Fitting a minibinder to a VRR-NUC domain

The surface we are covering belongs to a VRR-NUC domain-containing protein from Ignavibacteriales. It combines the side of a β-sheet with neighbouring helices and loops, and our binder is a helical protein of 92 residues.

Target sequence: MSRADLNQSEIVRALRAVGATVHITSQVGGGFPDLVCAISGKNYLIEIKNKDARGKLSTSQLIFRDKWKGKVHVVETVDEALKVIGVNV

Starting binder: GEEEEEEEEEAKLEVEELIELMQIILQMIKEEFGDDEVEKALIKDMKKKIEEFKDKFKKIDKKKNALEQYKALKEEIMAYIKEVFQAIMNSP

Backbone model:
């Protein structure tokens, strides 16, 4: 299990612990975000920064963000992810 | 035996999770694109596909080859999800 996989696991666990439904969507590919998160009647797209990419999004991820009219939340840490869904950290 | 029942139950849950994911994606698309004519066609197609997948899912339960059918349905749903995002990526 890579370090990136461990970071994703920690973020997913934290989001689920505060009551969010979290779907891991990394296998969808094509620049689609890593996570689909739902809580309190709101839905969120979350992209996790990859240390191998030094916190940069791929070309496909940038294109998806341009086409998606809503917000794609880019996070690196558990605290950043929790802030996305409105949890004070 | 008991391992096969666990595999079948896990495959069943995975299909349920993918159907839930489709519903969440549909809701997000409706919220972000609801007035766009191109996305109206996508929304209509997604609603139809979700109902088709739910119907297929219901018909699998307790069949002799349920594990194989859940796995095949999982692949079909994932392929459709990828098509939805290709449609978004290719939109003007």
């Amino acid at each position: 299990m890579s370090r990136a996989d461990l970071n994703q696991s920690e973020i997913v666990r934290a989001l689920r612990a505060v009551g969010a439904t979290v779907h891991i969507t990394s296998q969808v590919g094509g620049g689609f975000p890593d996570l689909v998160c739902a809580i309190s009647g709101k839905n969120y797209l979350i992209e996790i920064k990859n240390k191998d990419a030094r916190g940069k999004l791929s070309t496909s991820q940038l294109i998806f963000r341009d086409k998606w009219k809503g917000k794609v939340h880019v996070v690196e840490t558990v605290d950043e992810a929790l802030k996305v869904i409105g949890v004070n950290v | 035996g008991e391992e096969e029942e666990e595999e079948e139950e896990e495959a069943k849950l995975e299909v349920e999770e993918l159907i839930e994911l489709m519903q969440i994606i549909l809701q997000m698309i409706k919220e972000e694109f609801g007035d766009d004519e191109v996305e109206k066609a996508l929304i209509k197609d997604m609603k139809k596909k979700i109902e088709e997948f739910k119907d297929k899912f219901k018909k699998i339960d307790k069949k002799k080859n349920a594990l194989e059918q859940y796995k095949a349905l999982k692949e079909e749903i994932m392929a459709y999800i990828k098509e939805v995002f290709q449609a978004i990526m290719n939109s003007p």

At the start, the binder's first helix lies across target His23, Val36, Asn43 and Leu45 and reaches Trp68. Its third helix covers target Val28, Phe32 and Phe64. Every structure and every change in binding here comes from computation, and none from experiment. Each step is compared with the parent, the best design up to that point.

1. We begin with I29T and F85W, which together are predicted to impair binding. In the binder's first helix, Thr29 only grazes target Trp68, where Ile29 sat snugly. In the third, Trp85 meets the same target residues as Phe85: Val28, Phe32 and Phe64. Binder Glu20 also loses its hydrogen bond to target His23. Either substitution could be responsible, and we keep neither.

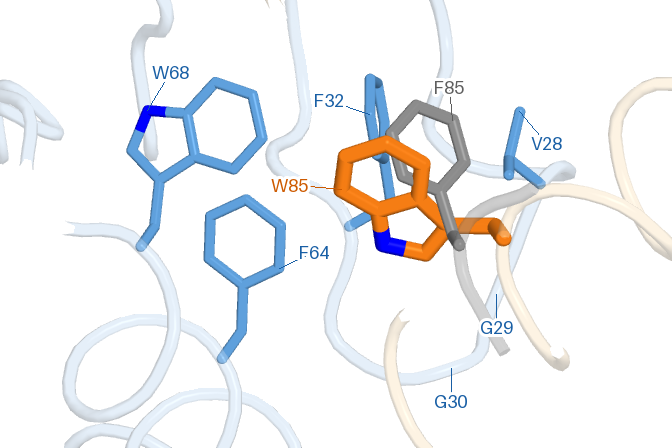
F85W beside target Val28, Phe32, Phe64 and Trp68, with the old side chain gray, the new one orange and target residues blue. Here and below, any dashes link polar atoms that lie close in one sampled model; some don't hold up in repeat predictions, and the text doesn't count them.

2. K82R leaves computed binding about level. Binder Lys82, in the third helix, leans on target Val28, whereas arginine hydrogen-bonds to the backbone of target Gln27 and Val28. The bond from binder Glu20 to target His23 disappears, so gains and losses may cancel. Lysine stays.

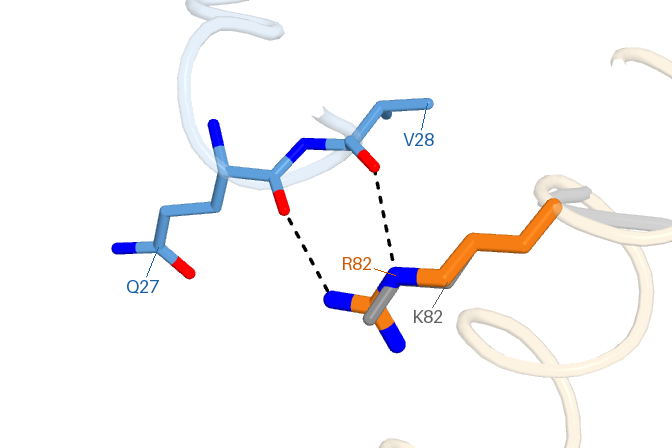
K82R with target Gln27 and Val28.

3. With M78Q and K82L, computed binding goes down. Binder Met78 rested against target Gln27, but glutamine finds no lasting partner, and Leu82 merely brushes target Val28 and Gly29. Binder Ile24 also leaves target Val36. Thinner packing is a plausible cause, though we cannot divide the blame, and the pair is dropped.

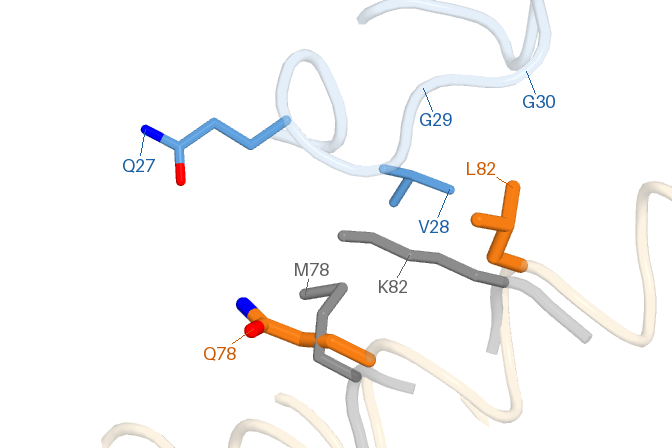
M78Q and K82L near target Gln27, Val28, Gly29 and Gly30.

4. F33Y makes little difference to predicted binding. In the loop after the binder's first helix, either ring lies against target Trp68 and Lys69. Tyrosine adds hydrogen bonding to the backbone of target Lys67 and Lys69, perhaps only replacing bonds to water. We retain phenylalanine.

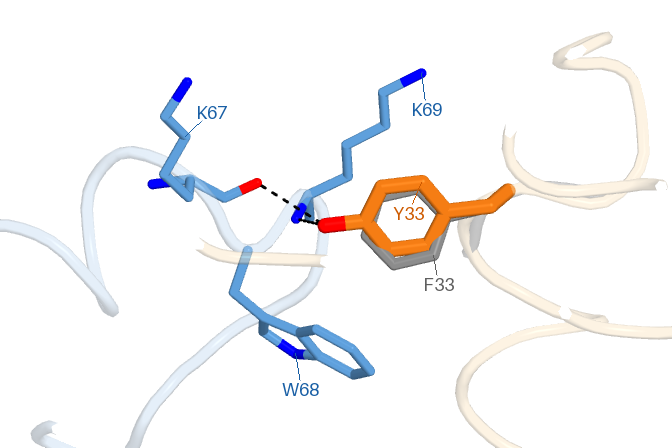
F33Y with target Lys67, Trp68 and Lys69.

5. Next comes P92Q, and computed binding holds steady. This is the binder's last residue, and both side chains only skim target Lys67. The parent is unchanged.

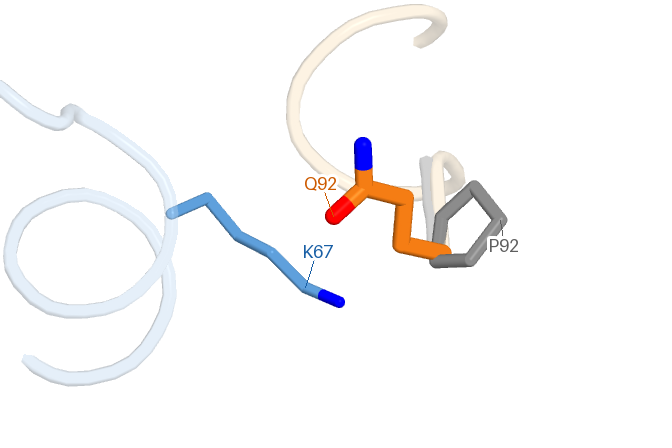
P92Q beside target Lys67.

6. Q27E has no clear effect on predicted binding. Binder Gln27, in the first helix, sits just within reach of target Asn43, and glutamate turns that into a hydrogen bond. Again an added polar contact brings no evident benefit, and we leave it aside.

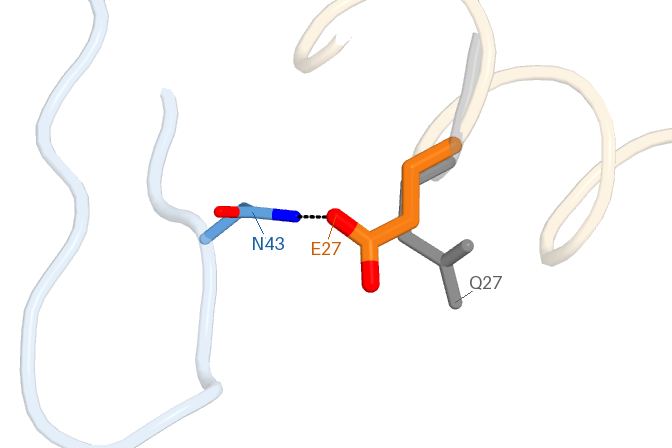
Q27E beside target Asn43.

7. For E17N, computed binding stays about the same. Both side chains, on the binder's first helix, make only glancing contact with target His23, so neither length nor charge seems important here. Glutamate remains.

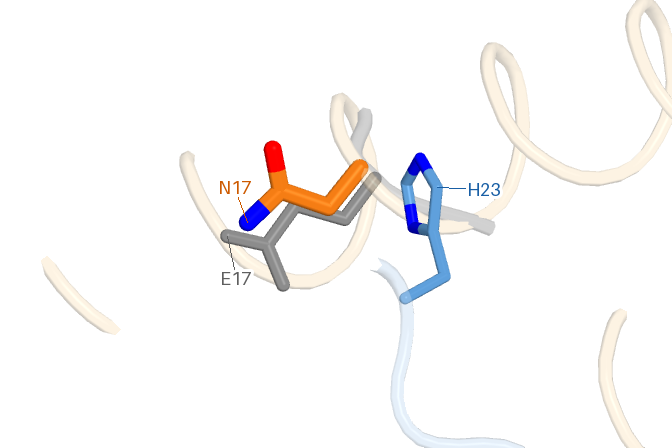
E17N near target His23.

8. E17Q likewise leaves predicted binding where it was. Glutamine removes the charge while preserving the length, and its contact with target His23 is just as faint. Binder Glu32 picks up a hydrogen bond to the backbone of target Lys69, but the parent stands.

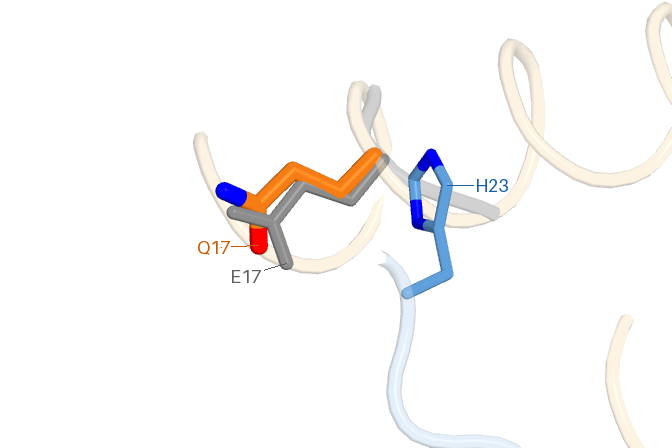
E17Q near target His23.

9. The pair E32H and P92Q is predicted to improve binding. Binder Glu32, at the end of the first helix, touched target Trp68, Lys69 and Gly70 and hydrogen-bonded to the Gly70 backbone. Histidine keeps only the packing against Lys69 and Gly70, while binder Gln92 still skims target Lys67. Elsewhere, binder Glu39 forms a salt bridge with target Lys69, binder Gln27 bonds to target Asn43, and binder Ile88 meets target Lys67. Because P92Q alone was neutral, E32H is the likelier cause, perhaps by letting its neighbours settle differently. Both substitutions enter the new parent.

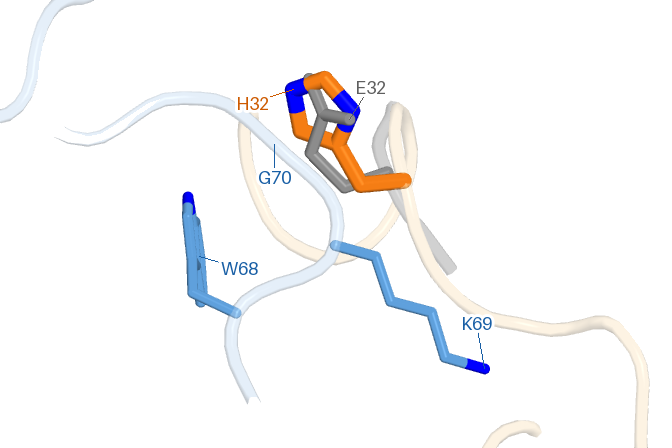
E32H with target Trp68, Lys69 and Gly70.

10. With F85M, computed binding goes up. In this parent, binder Phe85 touches target Phe32 and Phe64, and methionine reaches Trp68 as well. Binder Met89 also gains target Trp68 and binder Met28 gains target Val36, although binder Ile88 withdraws from target Lys67 and Trp68, and Met89 from target Ile63. A flexible nonpolar chain may fit among these aromatic rings more easily than a rigid ring does. We carry Met85 forward.

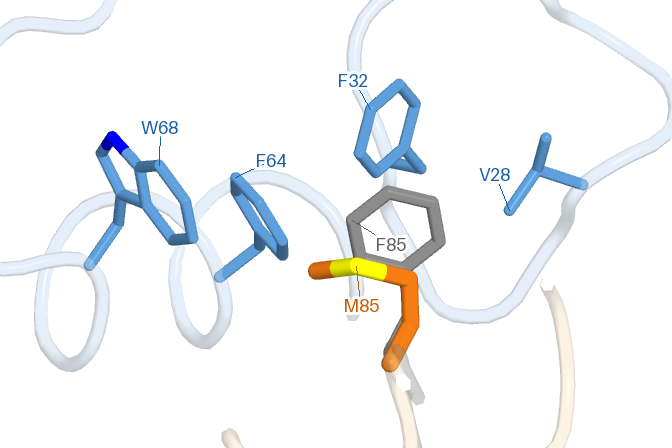
F85M among target Val28, Phe32, Phe64 and Trp68.

11. I60V leaves computed binding essentially unchanged. This position in the binder's second helix has no sustained contact with the target, before or after losing a methyl group. We keep isoleucine.

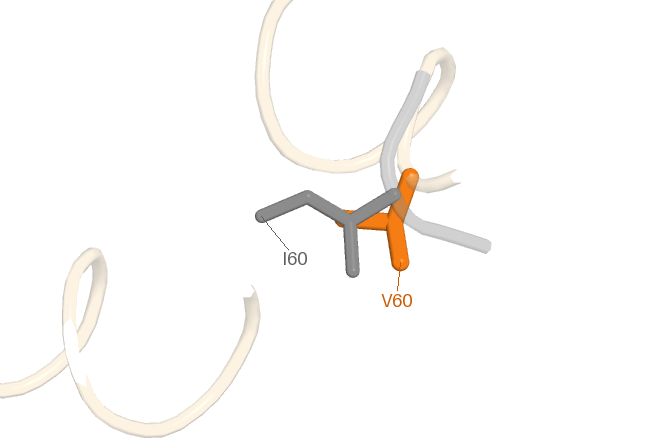
I60V, with no target residue close enough to be drawn.

12. M89F is predicted to impair binding severely. Near the end of the binder's third helix, Met89 lies against target Phe64, Lys67 and Trp68, and phenylalanine keeps only Phe64 and Lys67. The ring may be too bulky or stiff for this space, so methionine stays.

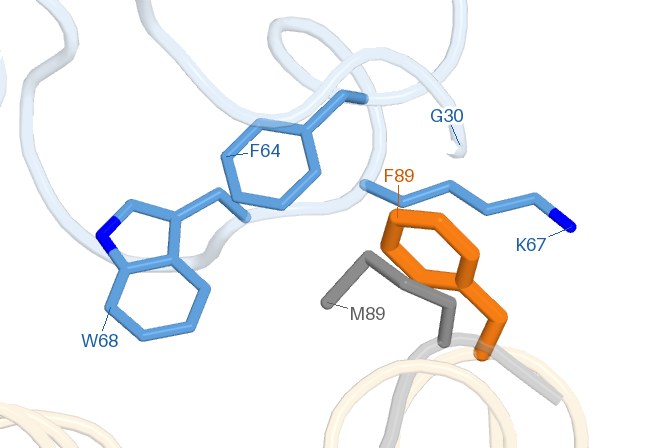
M89F with target Phe64, Lys67 and Trp68.

13. After L21V, computed binding goes down sharply. Leu21, in the binder's first helix, spans target His23, Thr25 and Val36, but the shorter valine misses Val36. Binder Met28 loses that residue too, and binder Gln27 and Met78 lose their contacts with target Asn43 and Val28, respectively. New packing by binder Ile88 does not compensate. Leucine's reach appears to seat the helix on the sheet, and we retain it.

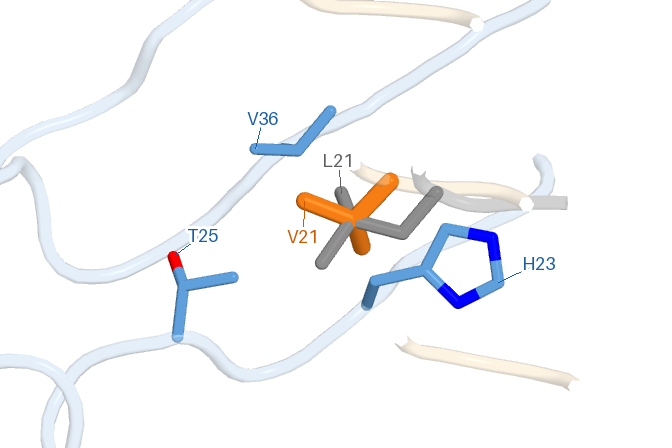
L21V with target His23, Thr25 and Val36.

14. Together, I29V and E75M are predicted to impair binding. Binder Val29 hardly reaches target Trp68, while position 75, in the third helix, stays clear of the target either way. Binder Met85 and Met89 also slip off Trp68, though Ile88 gains it. The echo of step 1 suggests that shortening position 29 is costly, but neither step isolates that change. The pair is discarded.

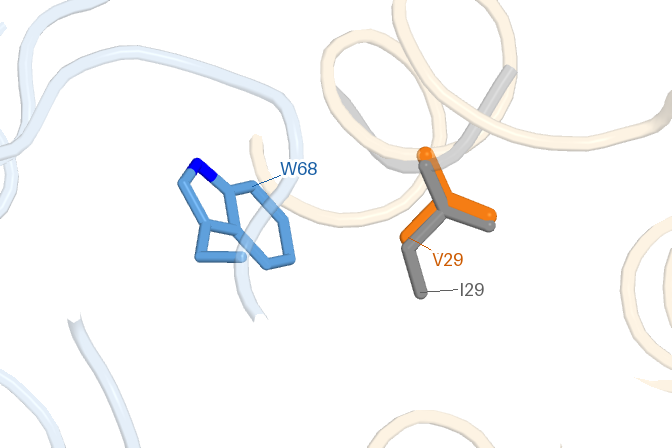
I29V beside target Trp68.

15. F33I is predicted to impair binding greatly. The binder's phenylalanine covered target Trp68 and Lys69, whereas isoleucine holds on to neither. Binder Met28 and Met85 also lose target Val36 and Phe64, respectively, despite some gains near the binder's tail. Since tyrosine was tolerated, this position seems to need an aromatic ring, and Phe33 stays.

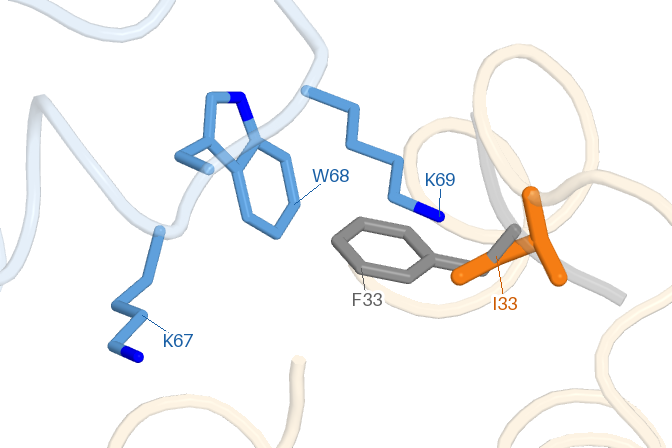
F33I with target Lys67, Trp68 and Lys69.

16. Computed binding goes down with I88K. Binder Ile88, in the third helix, now has only marginal contact with target Trp68, and lysine has no lasting contact at all. Binder Met85 shifts from target Phe64 and Trp68 toward Val28. Isoleucine may support its nonpolar neighbours in a way a charged chain cannot, so we keep it.

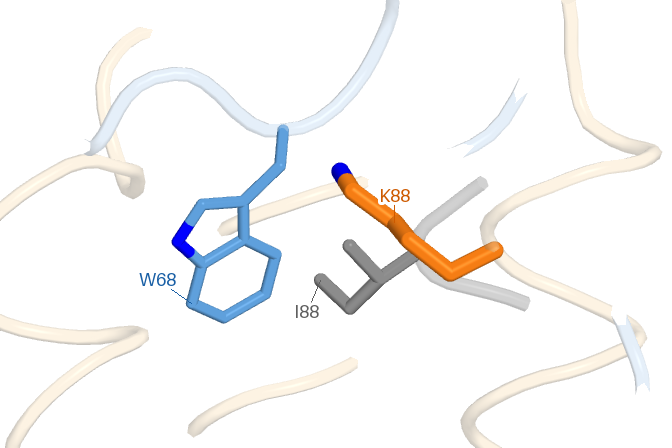
I88K near target Trp68.

17. Combining M28A and M89F sends computed binding far down. The model cannot place this binder reliably, so we have no new contacts to read. In the parent, binder Met28 stretches from the first helix to target Val36, Asn43, Leu45 and Trp68, a span alanine is too short to cover. However, M89F was already very damaging alone, which leaves the cost of M28A unknown. Both are dropped.

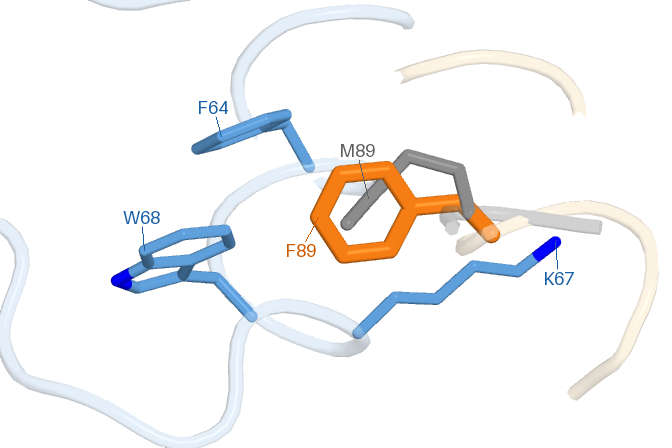
M89F with target Phe64, Lys67 and Trp68, shown with the variant laid onto the parent's pose.

18. I29F is predicted to impair binding by a wide margin. Like isoleucine, binder Phe29 contacts target Trp68, but its surroundings rearrange. Binder His32 gains target Trp68 and a backbone hydrogen bond with Lys69, while binder Phe33 trades target Lys69 for Phe64. The hydrogen bonds to target His23 and Asn43 vanish. The larger ring probably pushes the first helix out of position, and Ile29 remains.

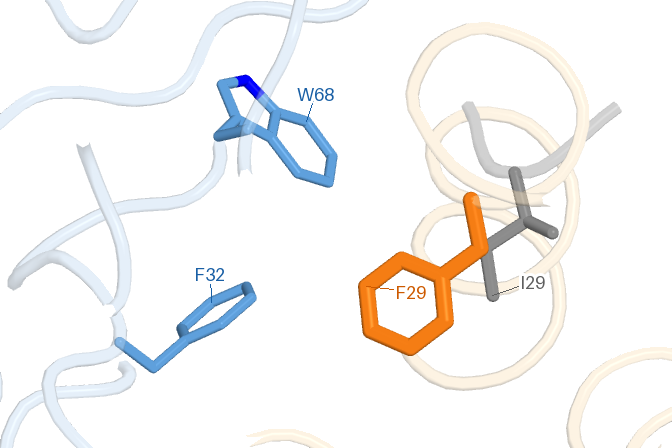
I29F with target Phe32 and Trp68.

19. With M22L and M89F, computed binding goes down. Position 22, in the binder's first helix, does not engage the target in either form. Binder Phe89 this time touches target Phe64, Lys67 and Trp68, as methionine does, while binder Met28 loses target Val36. The drop is smaller than in step 12, but losing Trp68 cannot be the whole explanation for phenylalanine's trouble. We keep the parent.

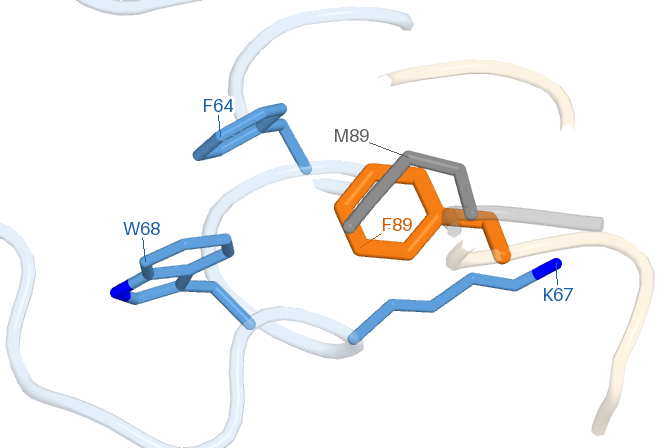
M89F against target Phe64, Lys67 and Trp68.

The best design overall is the one from step 10, carrying E32H, F85M and P92Q. It is predicted to bind far better than the starting design, with a confidently modelled interface.

Final binder: GEEEEEEEEEAKLEVEELIELMQIILQMIKEHFGDDEVEKALIKDMKKKIEEFKDKFKKIDKKKNALEQYKALKEEIMAYIKEVMQAIMNSQ

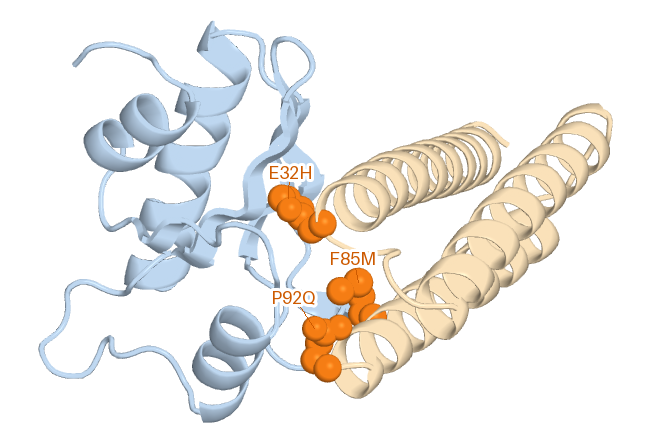
The final complex, with the target pale blue, the binder pale orange and side chains that differ from the start as orange spheres.

So what does this target want? The predictions favor close nonpolar packing around target Trp68: a mid-sized isoleucine at binder position 29, an aromatic ring at 33, and flexible methionines at 85 and 89, supported by Ile88. On the sheet, they favor Leu21 reaching target Val36, with Met28 bridging from there to Trp68, although Met28 was never changed alone. Binder Met78, Ile81 and Lys82 cover target Val28. At the rim, the favored arrangement has binder His32 against target Lys69 and Gly70, with binder Glu39 pairing with that lysine.

The predictions argue against shortening position 21, removing the ring at 33, putting phenylalanine at 29 or 89, or placing lysine at 88, and probably against smaller residues at 29. Extra hydrogen bonds from binder positions 27, 33 and 82 bring no clear computed gain. On this surface, the modelled binding depends chiefly on side chains of the right size and shape.